User: The target is a DUF3006 domain-containing protein from Bacillota: MGKYGWDSKIGDLLADERCVAVFKEILPAALESPLLKLVKGKPVGVVLDSQKKIPQEKRDALKAALEAIE

The starting antibody Fv, numbered sequentially along each chain, is: VH: QVQLVQSGAEVKKPGASVKVSCKASGYDFTTYNINWMRQAPGQGLEWMGWIKPSSGQTKYADKFQGRVTFTLDTSISTAYMELSRLRSDDTAVYYCARAAIVTGDLRYWGQGTLVTVSS VL: DVVMTQSPLSLPVTLGQPASISCRSSQSLVDSFGDNYVHWYLQKPGQSPQLLIYKASIRFSGVPDRFSGSGSGTDFTLKISRVEAEDVGVYYCMQSFQLPYTFGQGTKLEIK

The two are predicted to dock like this:
């Protein structure tokens, strides 16, 4: 369907400016995380769902926005 | 669409300072680091450092530590590089470039600013 | 600091023939996920550098498919399958694995 989803590697998302813009809008703190280099090979869903301090509605919105990118 | 436009050429005497501007457009200025490089005439590229527009955090190459300062004006999406105590071997074209997140490759470059330092 | 050594430094090529440029680093540039933090730029005469290849092998948007990159760890190669007149300029490899970022010396490609 779309190019990206919850199983997309974080590093692949960061290489696409459309994905970066989605993160900037919905979860900008993720772009500033010192952990990005350490997790870039992991699925975004695995990483973000482990971060229970991130509200579910933000995770759901981010997932939907990423899946809308063709 | 992404564009970095730098200020014009400058001629300076040894001991002076120069401040080069880099105006960004076509993206959210606070998202990506701005890197500064220079290239002496007929020579290769040299990385000077970067600034993170979201926080103002800077990193400087050791060679320039103490002489270079990176600053921002986020209201006009502009980064600045100031180099002080200029020497004749600071004569170079100075570039700003926008780096990709994590990978650090320089995807978009300014047009360059020639700074000439002569007695 | 990571030293990036390019060879050759001067590369005369006949139009339509292949070209190959080597970049060697003084230390490994591959991370635990297998990504190489080596990038290739072309600086055409009178212009700013432009990105060709990032992470050793990925073509940047708009770069013709006659450009390809390969290598891992310390040895990296940029190849042009068929050199065109617009390919003239100086080619640089760069590492972003650690600070300070460093460039190779450049390889001047020219048509003979």
């Amino acid at each position: 369907m779309g190019k990206y989803g919850w199983d997309s590697k974080i590093g692949d998302l960061l290489a696409d400016e459309r994905c970066v813009a989605v993160f900037k809008e919905i979860l900008p703190a993720a772009l500033e995380s010192p952990l990005l280099k350490l997790v870039k090979g992991k699925p975004v869903g695995v990483v973000l769902d482990s971060q229970k301090k991130i509200p579910q509605e933000k995770r759901d919105a981010l997932k939907a926005a990423l899946e809308a990118i063709e | 669409q992404v564009q970095l436009v730098q200020s014009g050429a400058e001629v300076k005497k040894p001991g002076a300072s120069v401040k080069v501007s880099c105006k960004a457009s076509g993206y959210d200025f606070t998202t990506y680091n701005i890197n500064w490089m220079r290239q002496a005439p007929g020579q290769g590229l040299e990385w000077m450092g970067w600034i993170k527009p979201s926080s103002g955090q800077t990193k400087y190459a050791d060679k320039f530590q103490g002489r270079v300062t990176f600053t921002l004006d986020t209201s006009i999406s502009t980064a600045y590089m100031e180099l002080s105590r200029l020497r004749s071997d600071d004569t170079a074209v100075y570039y700003c470039a926008r780096a990709a997140i994590v990978t650090g490759d320089l995807r978009y470059w300014g047009q360059g600013t020639l700074v000439t330092v002569s007695s | 600091d990571v030293v990036m050594t390019q060879s050759p430094l001067s590369l005369p090529v006949t139009l339509g023939q292949p070209a190959s440029i080597s970049c060697r680093s003084s230390q490994s540039l591959v991370d635990s996920f297998g990504d190489n933090y080596v990038h290739w730029y072309l600086q055409k005469p009178g212009q700013s550098p432009q990105l060709l290849i990032y992470k050793a092998s990925i073509r940047f948007s708009g770069v013709p498919d006659r450009f390809s990159g390969s290598g891992s760890g310390t040895d990296f190669t940029l190849k042009i399958s068929r050199v065109e007149a617009e390919d003239v300029g100086v080619y640089y490899c760069m590492q972003s694995f650690q600070l300070p970022y460093t460039f190779g010396q450049g390889t001047k490609l020219e048509i003979k």

Model: Every structure here, and every gain, loss or lack of change in binding, is computed rather than measured.

User: The first mutant changes light-chain valine 38, which has no steady target contact, to leucine. Could that cost the antibody some of its grip?

Model: No, the predicted grip stays about as before. Leucine makes no steady contact either, which probably explains why. The starting design remains the reference, the best so far, on which new mutants are built.

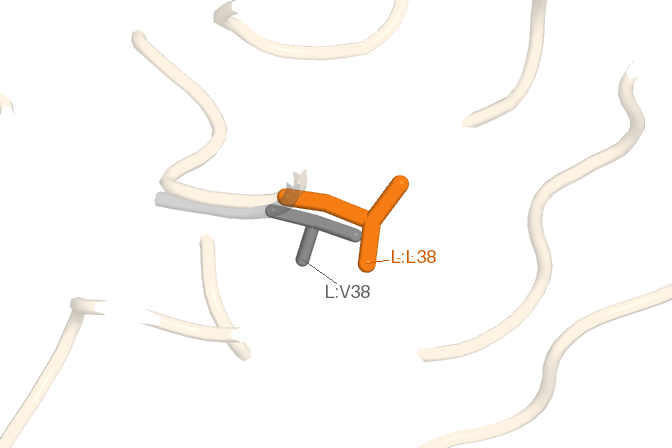
Light-chain valine 38 to leucine, old side chain gray and new orange, with no target residue (blue in other close-ups) near enough to draw. Dashes in these pictures mark polar contacts in a single prediction; the discussion ignores those that don't recur across predictions.

User: Heavy-chain Ile101 rests against target Leu14 and Val20, heavy-chain Tyr108 hydrogen-bonds to target Glu17, and light-chain Phe33 lies against target Leu38, Lys40 and Gly41. Could isoleucine 101 to tyrosine, tyrosine 108 to lysine and phenylalanine 33 to glycine together boost affinity?

Model: No, predicted binding falls sharply, and no reliable bound arrangement emerges. Crowding at heavy-chain 101 or the loss of either aromatic ring could be responsible.

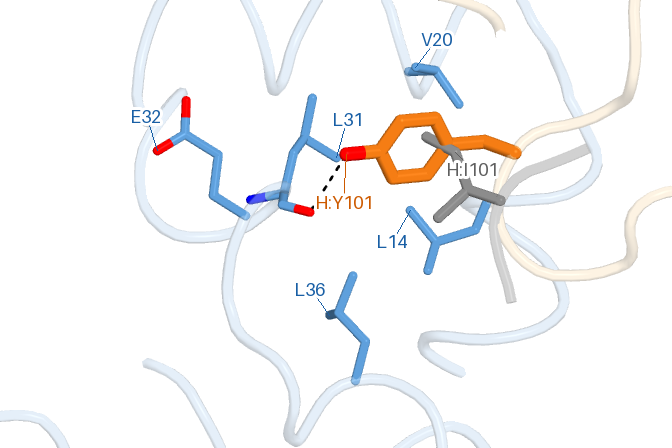
Heavy-chain isoleucine 101 to tyrosine, with target Leu14, Val20, Leu31, Glu32 and Leu36.

User: Heavy-chain Asp28 sits against target Lys24. Is aspartate 28 to tryptophan expected to enhance or reduce affinity?

Model: It is expected to reduce it greatly. The antibody can no longer be placed with confidence, suggesting that a small, negative side chain suits this positive lysine much better than a bulky, neutral ring.

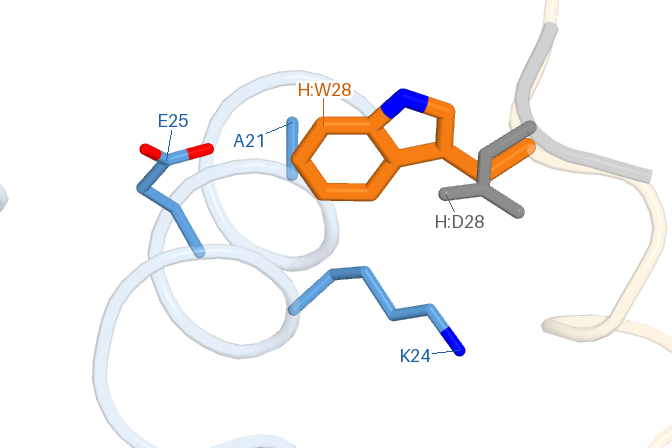
Heavy-chain aspartate 28 to tryptophan, with target Ala21, Lys24 and Glu25.

User: Take heavy-chain isoleucine 101 to arginine, beside target Leu14 and Val20, light-chain phenylalanine 33 to aspartate, beside target Leu38, Lys40 and Gly41, and light-chain valine 38 to leucine, away from the target. Does that leave binding intact?

Model: No, it is predicted to impair binding severely, leaving the complex uncertain. Since the leucine was harmless alone, a plausible cause is arginine's charge on a hydrophobic patch, though that substitution is not isolated.

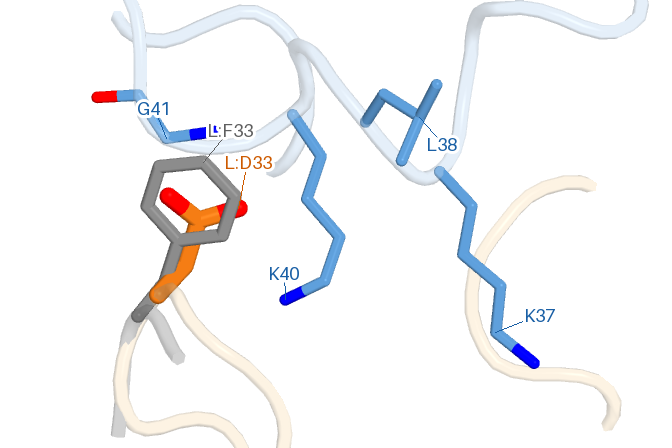
Light-chain phenylalanine 33 to aspartate, overlaid on the reference pose, with target Lys37, Leu38, Lys40 and Gly41.

User: Heavy-chain Val102 touches target Leu14, Leu36 and Lys37. Could valine 102 to leucine loosen the grip when joined, at the sites just described, by heavy-chain isoleucine 101 to proline and light-chain phenylalanine 33 to aspartate?

Model: No, the predicted grip tightens greatly, and this mutant becomes the reference. Heavy-chain Leu102 keeps valine's partners and also reaches target Lys40, while heavy-chain Pro101 only grazes target Leu14 and Val20. Light-chain Asp33 forms a salt bridge with target Lys40, alongside light-chain Asp31 and Asp35. Elsewhere, heavy-chain Tyr108 settles against target Glu17, and light-chain Tyr37 loses its hydrogen bond to target Lys40. The extra charge pairing may help, as may proline stiffening the loop, but the effects are not separated here.

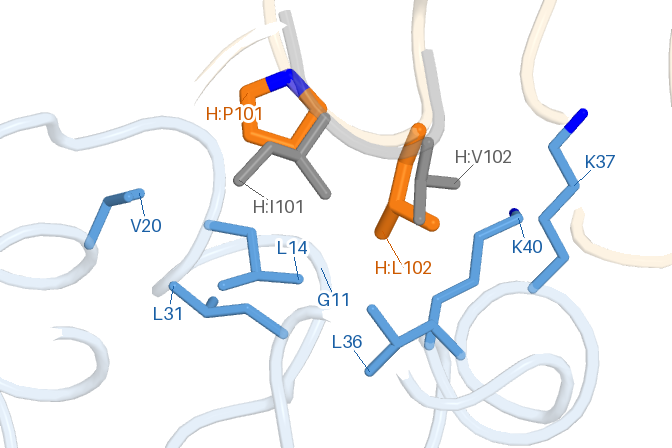
Heavy-chain valine 102 to leucine and isoleucine 101 to proline, with target residues including Leu14, Val20, Leu36, Lys37 and Lys40.

User: Heavy-chain Leu102 now contacts target Leu14, Leu36, Lys37 and Lys40. Could reverting leucine 102 to valine boost affinity?

Model: No, predicted binding stays about level, so the reference keeps leucine. Valine loses target Leu14 but holds the other contacts. Either hydrophobic side chain seems adequate, so the previous gain probably comes from heavy-chain Pro101, light-chain Asp33 or both.

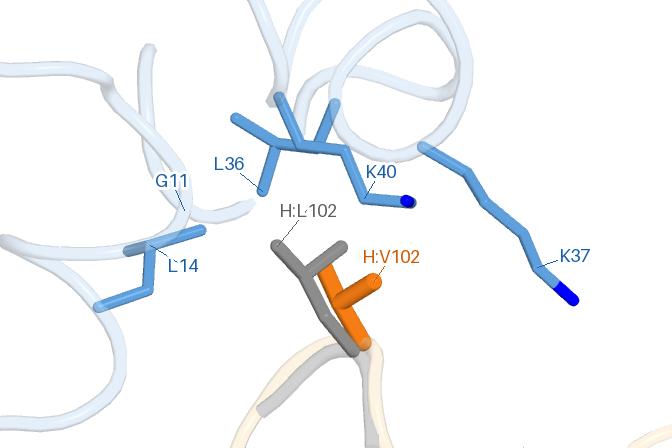
Heavy-chain leucine 102 to valine, with target Gly11, Leu14, Leu36, Lys37 and Lys40.

User: Light-chain Asp33 pairs with target Lys40, which light-chain Tyr37 brushes. Would aspartate 33 to arginine and tyrosine 37 to arginine, plus heavy-chain aspartate 28 to threonine beside target Lys24, enhance or reduce affinity?

Model: A large reduction is expected, with no dependable docking. Removing two negative charges and adding two positive ones near target lysines probably turns attraction into repulsion.

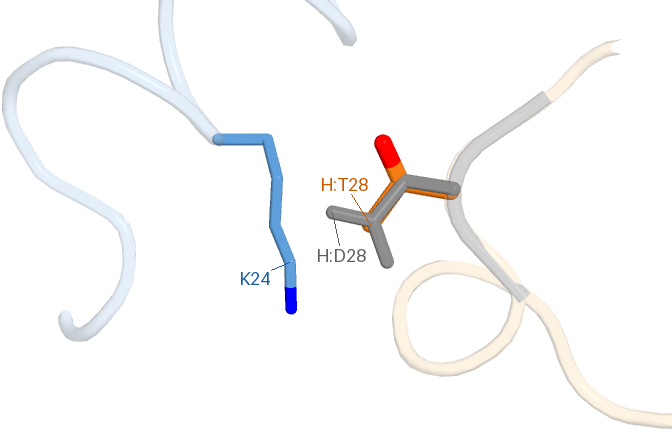
Heavy-chain aspartate 28 to threonine, overlaid on the reference pose, with target Lys24.

User: Heavy-chain Thr30 hydrogen-bonds to target Lys24, heavy-chain Pro101 grazes target Leu14 and Val20, and light-chain Asp31 pairs with target Lys40. Do threonine 30 to tryptophan, proline 101 to tyrosine and aspartate 31 to tryptophan leave binding intact?

Model: No, modelled binding is badly impaired, and the antibody's placement becomes unclear. Three large rings may crowd the interface while sacrificing a hydrogen bond and a salt bridge.

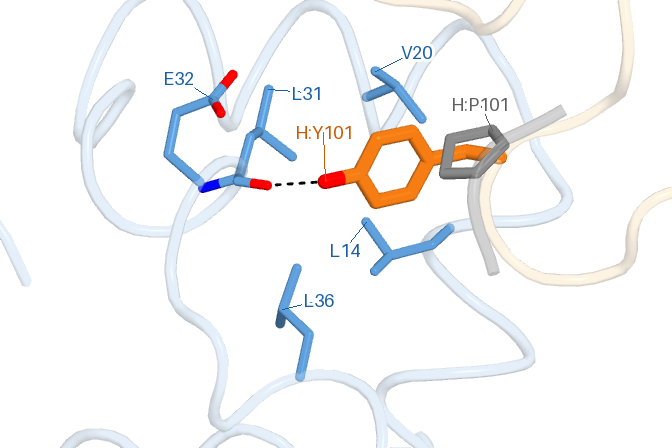
Heavy-chain proline 101 to tyrosine, with target Leu14, Val20, Leu31, Glu32 and Leu36.

User: On the heavy chain, Asp28 meets target Lys24, Thr31 skims target Val20, Lys24 and Leu31, and Arg107 hydrogen-bonds to the backbone of target Ala15. Could aspartate 28 to serine, threonine 31 to aspartate and arginine 107 to histidine cost some grip?

Model: Yes, the computed grip loosens greatly, with no trustworthy complex to inspect. Histidine may be too short to reach that backbone, and the new aspartate may not replace the lost one.

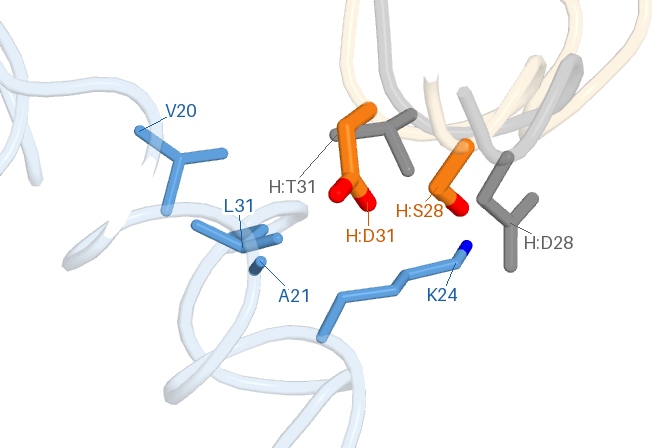
Heavy-chain threonine 31 to aspartate and aspartate 28 to serine, overlaid on the reference pose, with target Val20, Ala21, Lys24 and Leu31.

User: Could heavy-chain aspartate 28 to threonine, threonine 30 to lysine and threonine 31 to leucine boost affinity? All three original residues border target Lys24.

Model: No, predicted binding drops steeply, and the contacts cannot be read reliably. The loop becomes more positive and loses a hydrogen-bonding threonine, which plausibly makes it a poor partner for that lysine.

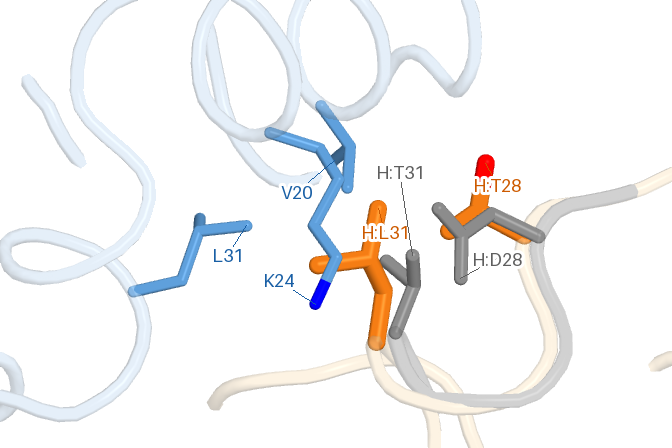
Heavy-chain threonine 31 to leucine and aspartate 28 to threonine, overlaid on the reference pose, with target Val20, Lys24 and Leu31.

User: Heavy-chain Ser54 hydrogen-bonds to target Glu32. Is serine 54 to glycine expected to enhance or reduce affinity?

Model: It is expected to reduce it. Glycine makes no steady target contact, so the missing hydroxyl and its hydrogen bond are the likely cause.

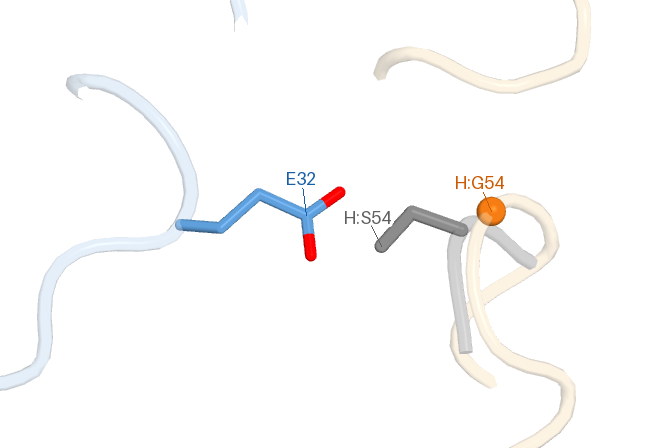
Heavy-chain serine 54 to glycine, with target Glu32.

User: Light-chain Tyr37 only brushes target Lys40. Does tyrosine 37 to glutamine leave binding intact?

Model: No, it impairs predicted binding. Glutamine brushes the same lysine, and light-chain Asp33 even gains packing against it, so the contacts do not explain the loss.

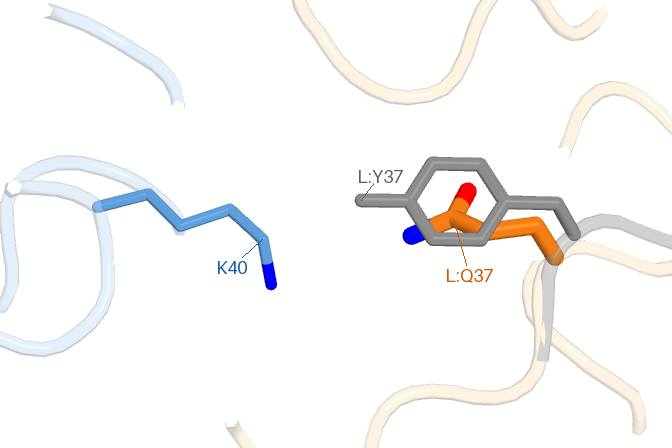
Light-chain tyrosine 37 to glutamine, with target Lys40.

User: Heavy-chain Tyr32 leans on target Val20. Could tyrosine 32 to leucine weaken the grip?

Model: Yes, the predicted grip is far looser, with no well-defined binding position. Hydrophobic character alone seems insufficient, perhaps because leucine lacks the ring's reach and flat face.

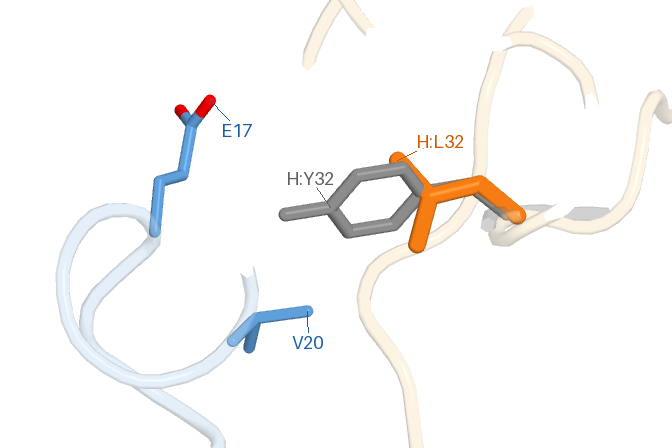
Heavy-chain tyrosine 32 to leucine, overlaid on the reference pose, with target Glu17 and Val20.

User: At that same contact with target Val20, could heavy-chain tyrosine 32 to asparagine boost affinity?

Model: No, computed binding again falls sharply, and the docking is uncertain. With both a polar and an aliphatic replacement faring poorly, tyrosine's size and shape probably matter.

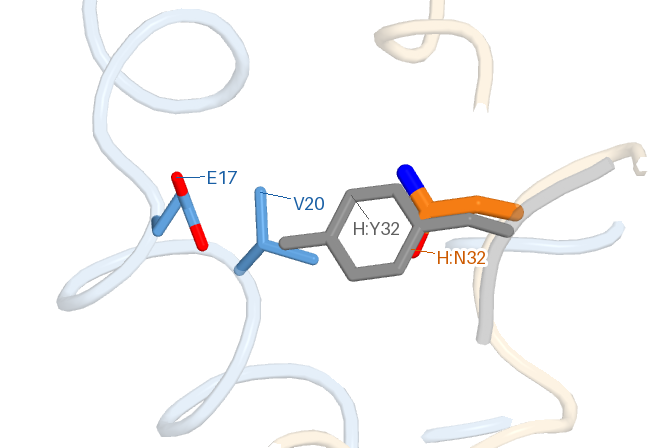
Heavy-chain tyrosine 32 to asparagine, overlaid on the reference pose, with target Glu17 and Val20.

User: Heavy-chain Arg107 bonds to the backbone of target Ala15, a residue that light-chain framework Tyr54 lightly touches. Would arginine 107 to tyrosine and tyrosine 54 to leucine, plus heavy-chain aspartate 28 to threonine beside target Lys24, enhance or reduce affinity?

Model: They are expected to reduce it greatly, and no convincing complex emerges. Every mutant lacking heavy-chain Asp28 fares badly, but losing the backbone hydrogen bond could also contribute.

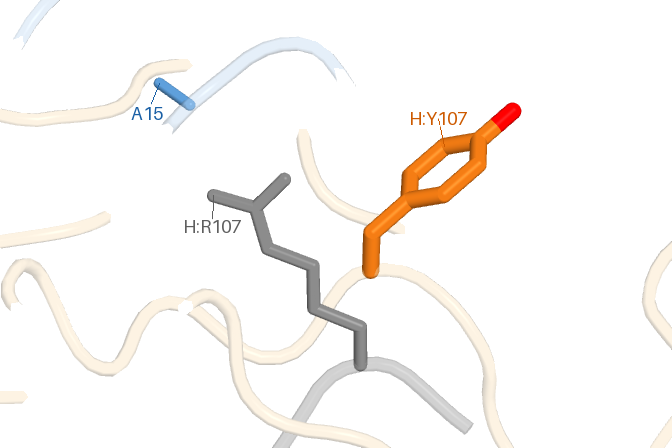
Heavy-chain arginine 107 to tyrosine, with target Ala15.

User: Heavy-chain Asp105 has no lasting target contact. Does aspartate 105 to glutamate leave binding intact?

Model: Yes, and predicted binding improves, making this the reference. Glutamate has no lasting contact either, so the contacts leave the gain unexplained.

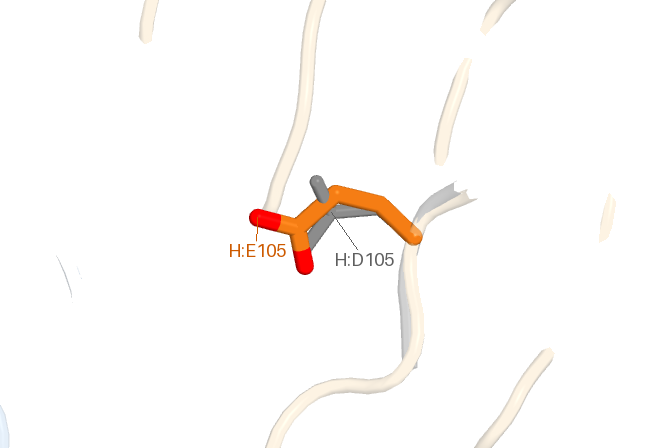
Heavy-chain aspartate 105 to glutamate, with no target residue near enough to draw.

User: Which design is best overall?

Model: This latest reference, carrying heavy-chain Pro101, Leu102 and Glu105 and light-chain Asp33. It has a confidently modelled interface and is predicted to bind far better than the start.

Its sequence is: VH: QVQLVQSGAEVKKPGASVKVSCKASGYDFTTYNINWMRQAPGQGLEWMGWIKPSSGQTKYADKFQGRVTFTLDTSISTAYMELSRLRSDDTAVYYCARAAPLTGELRYWGQGTLVTVSS VL: DVVMTQSPLSLPVTLGQPASISCRSSQSLVDSDGDNYVHWYLQKPGQSPQLLIYKASIRFSGVPDRFSGSGSGTDFTLKISRVEAEDVGVYYCMQSFQLPYTFGQGTKLEIK

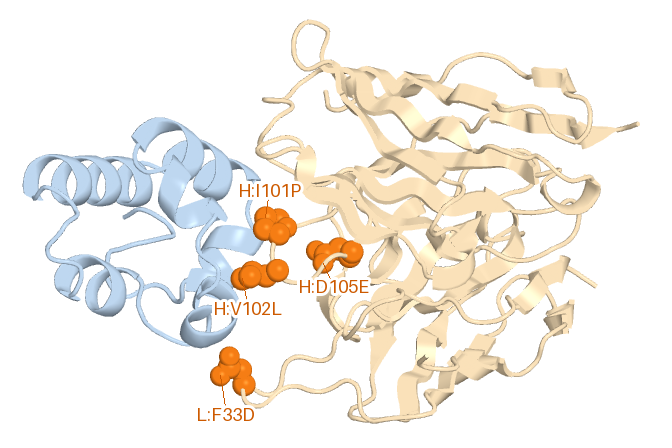
The final complex, target pale blue and antibody pale orange, with side chains that differ from the start as orange spheres.

User: What does this target want from a binder?

Model: The predictions favor acidic and hydrogen-bonding partners for its lysines: light-chain Asp31, Asp33 and Asp35 around target Lys40, and heavy-chain Asp28 and Thr30 at target Lys24. Its glutamates each take a positive charge and a hydroxyl: heavy-chain Arg98 and Tyr108 for target Glu17, and heavy-chain Lys52 and Ser54 for target Glu32, although of these four only the serine is varied alone.

On the heavy chain, they also favor tyrosine at 32 against target Val20, leucine or valine at 102 by target Leu36, and arginine at 107 reaching the backbone of target Ala15. Compact proline is accommodated at heavy-chain 101, while heavy-chain Glu105 and light-chain Tyr37 are preferred for unclear reasons.

They argue against replacing heavy-chain Asp28, Tyr32 or Ser54. From combined substitutions only, they also disfavor tyrosine or arginine at heavy-chain 101 and added positive charge near target Lys24 or Lys40.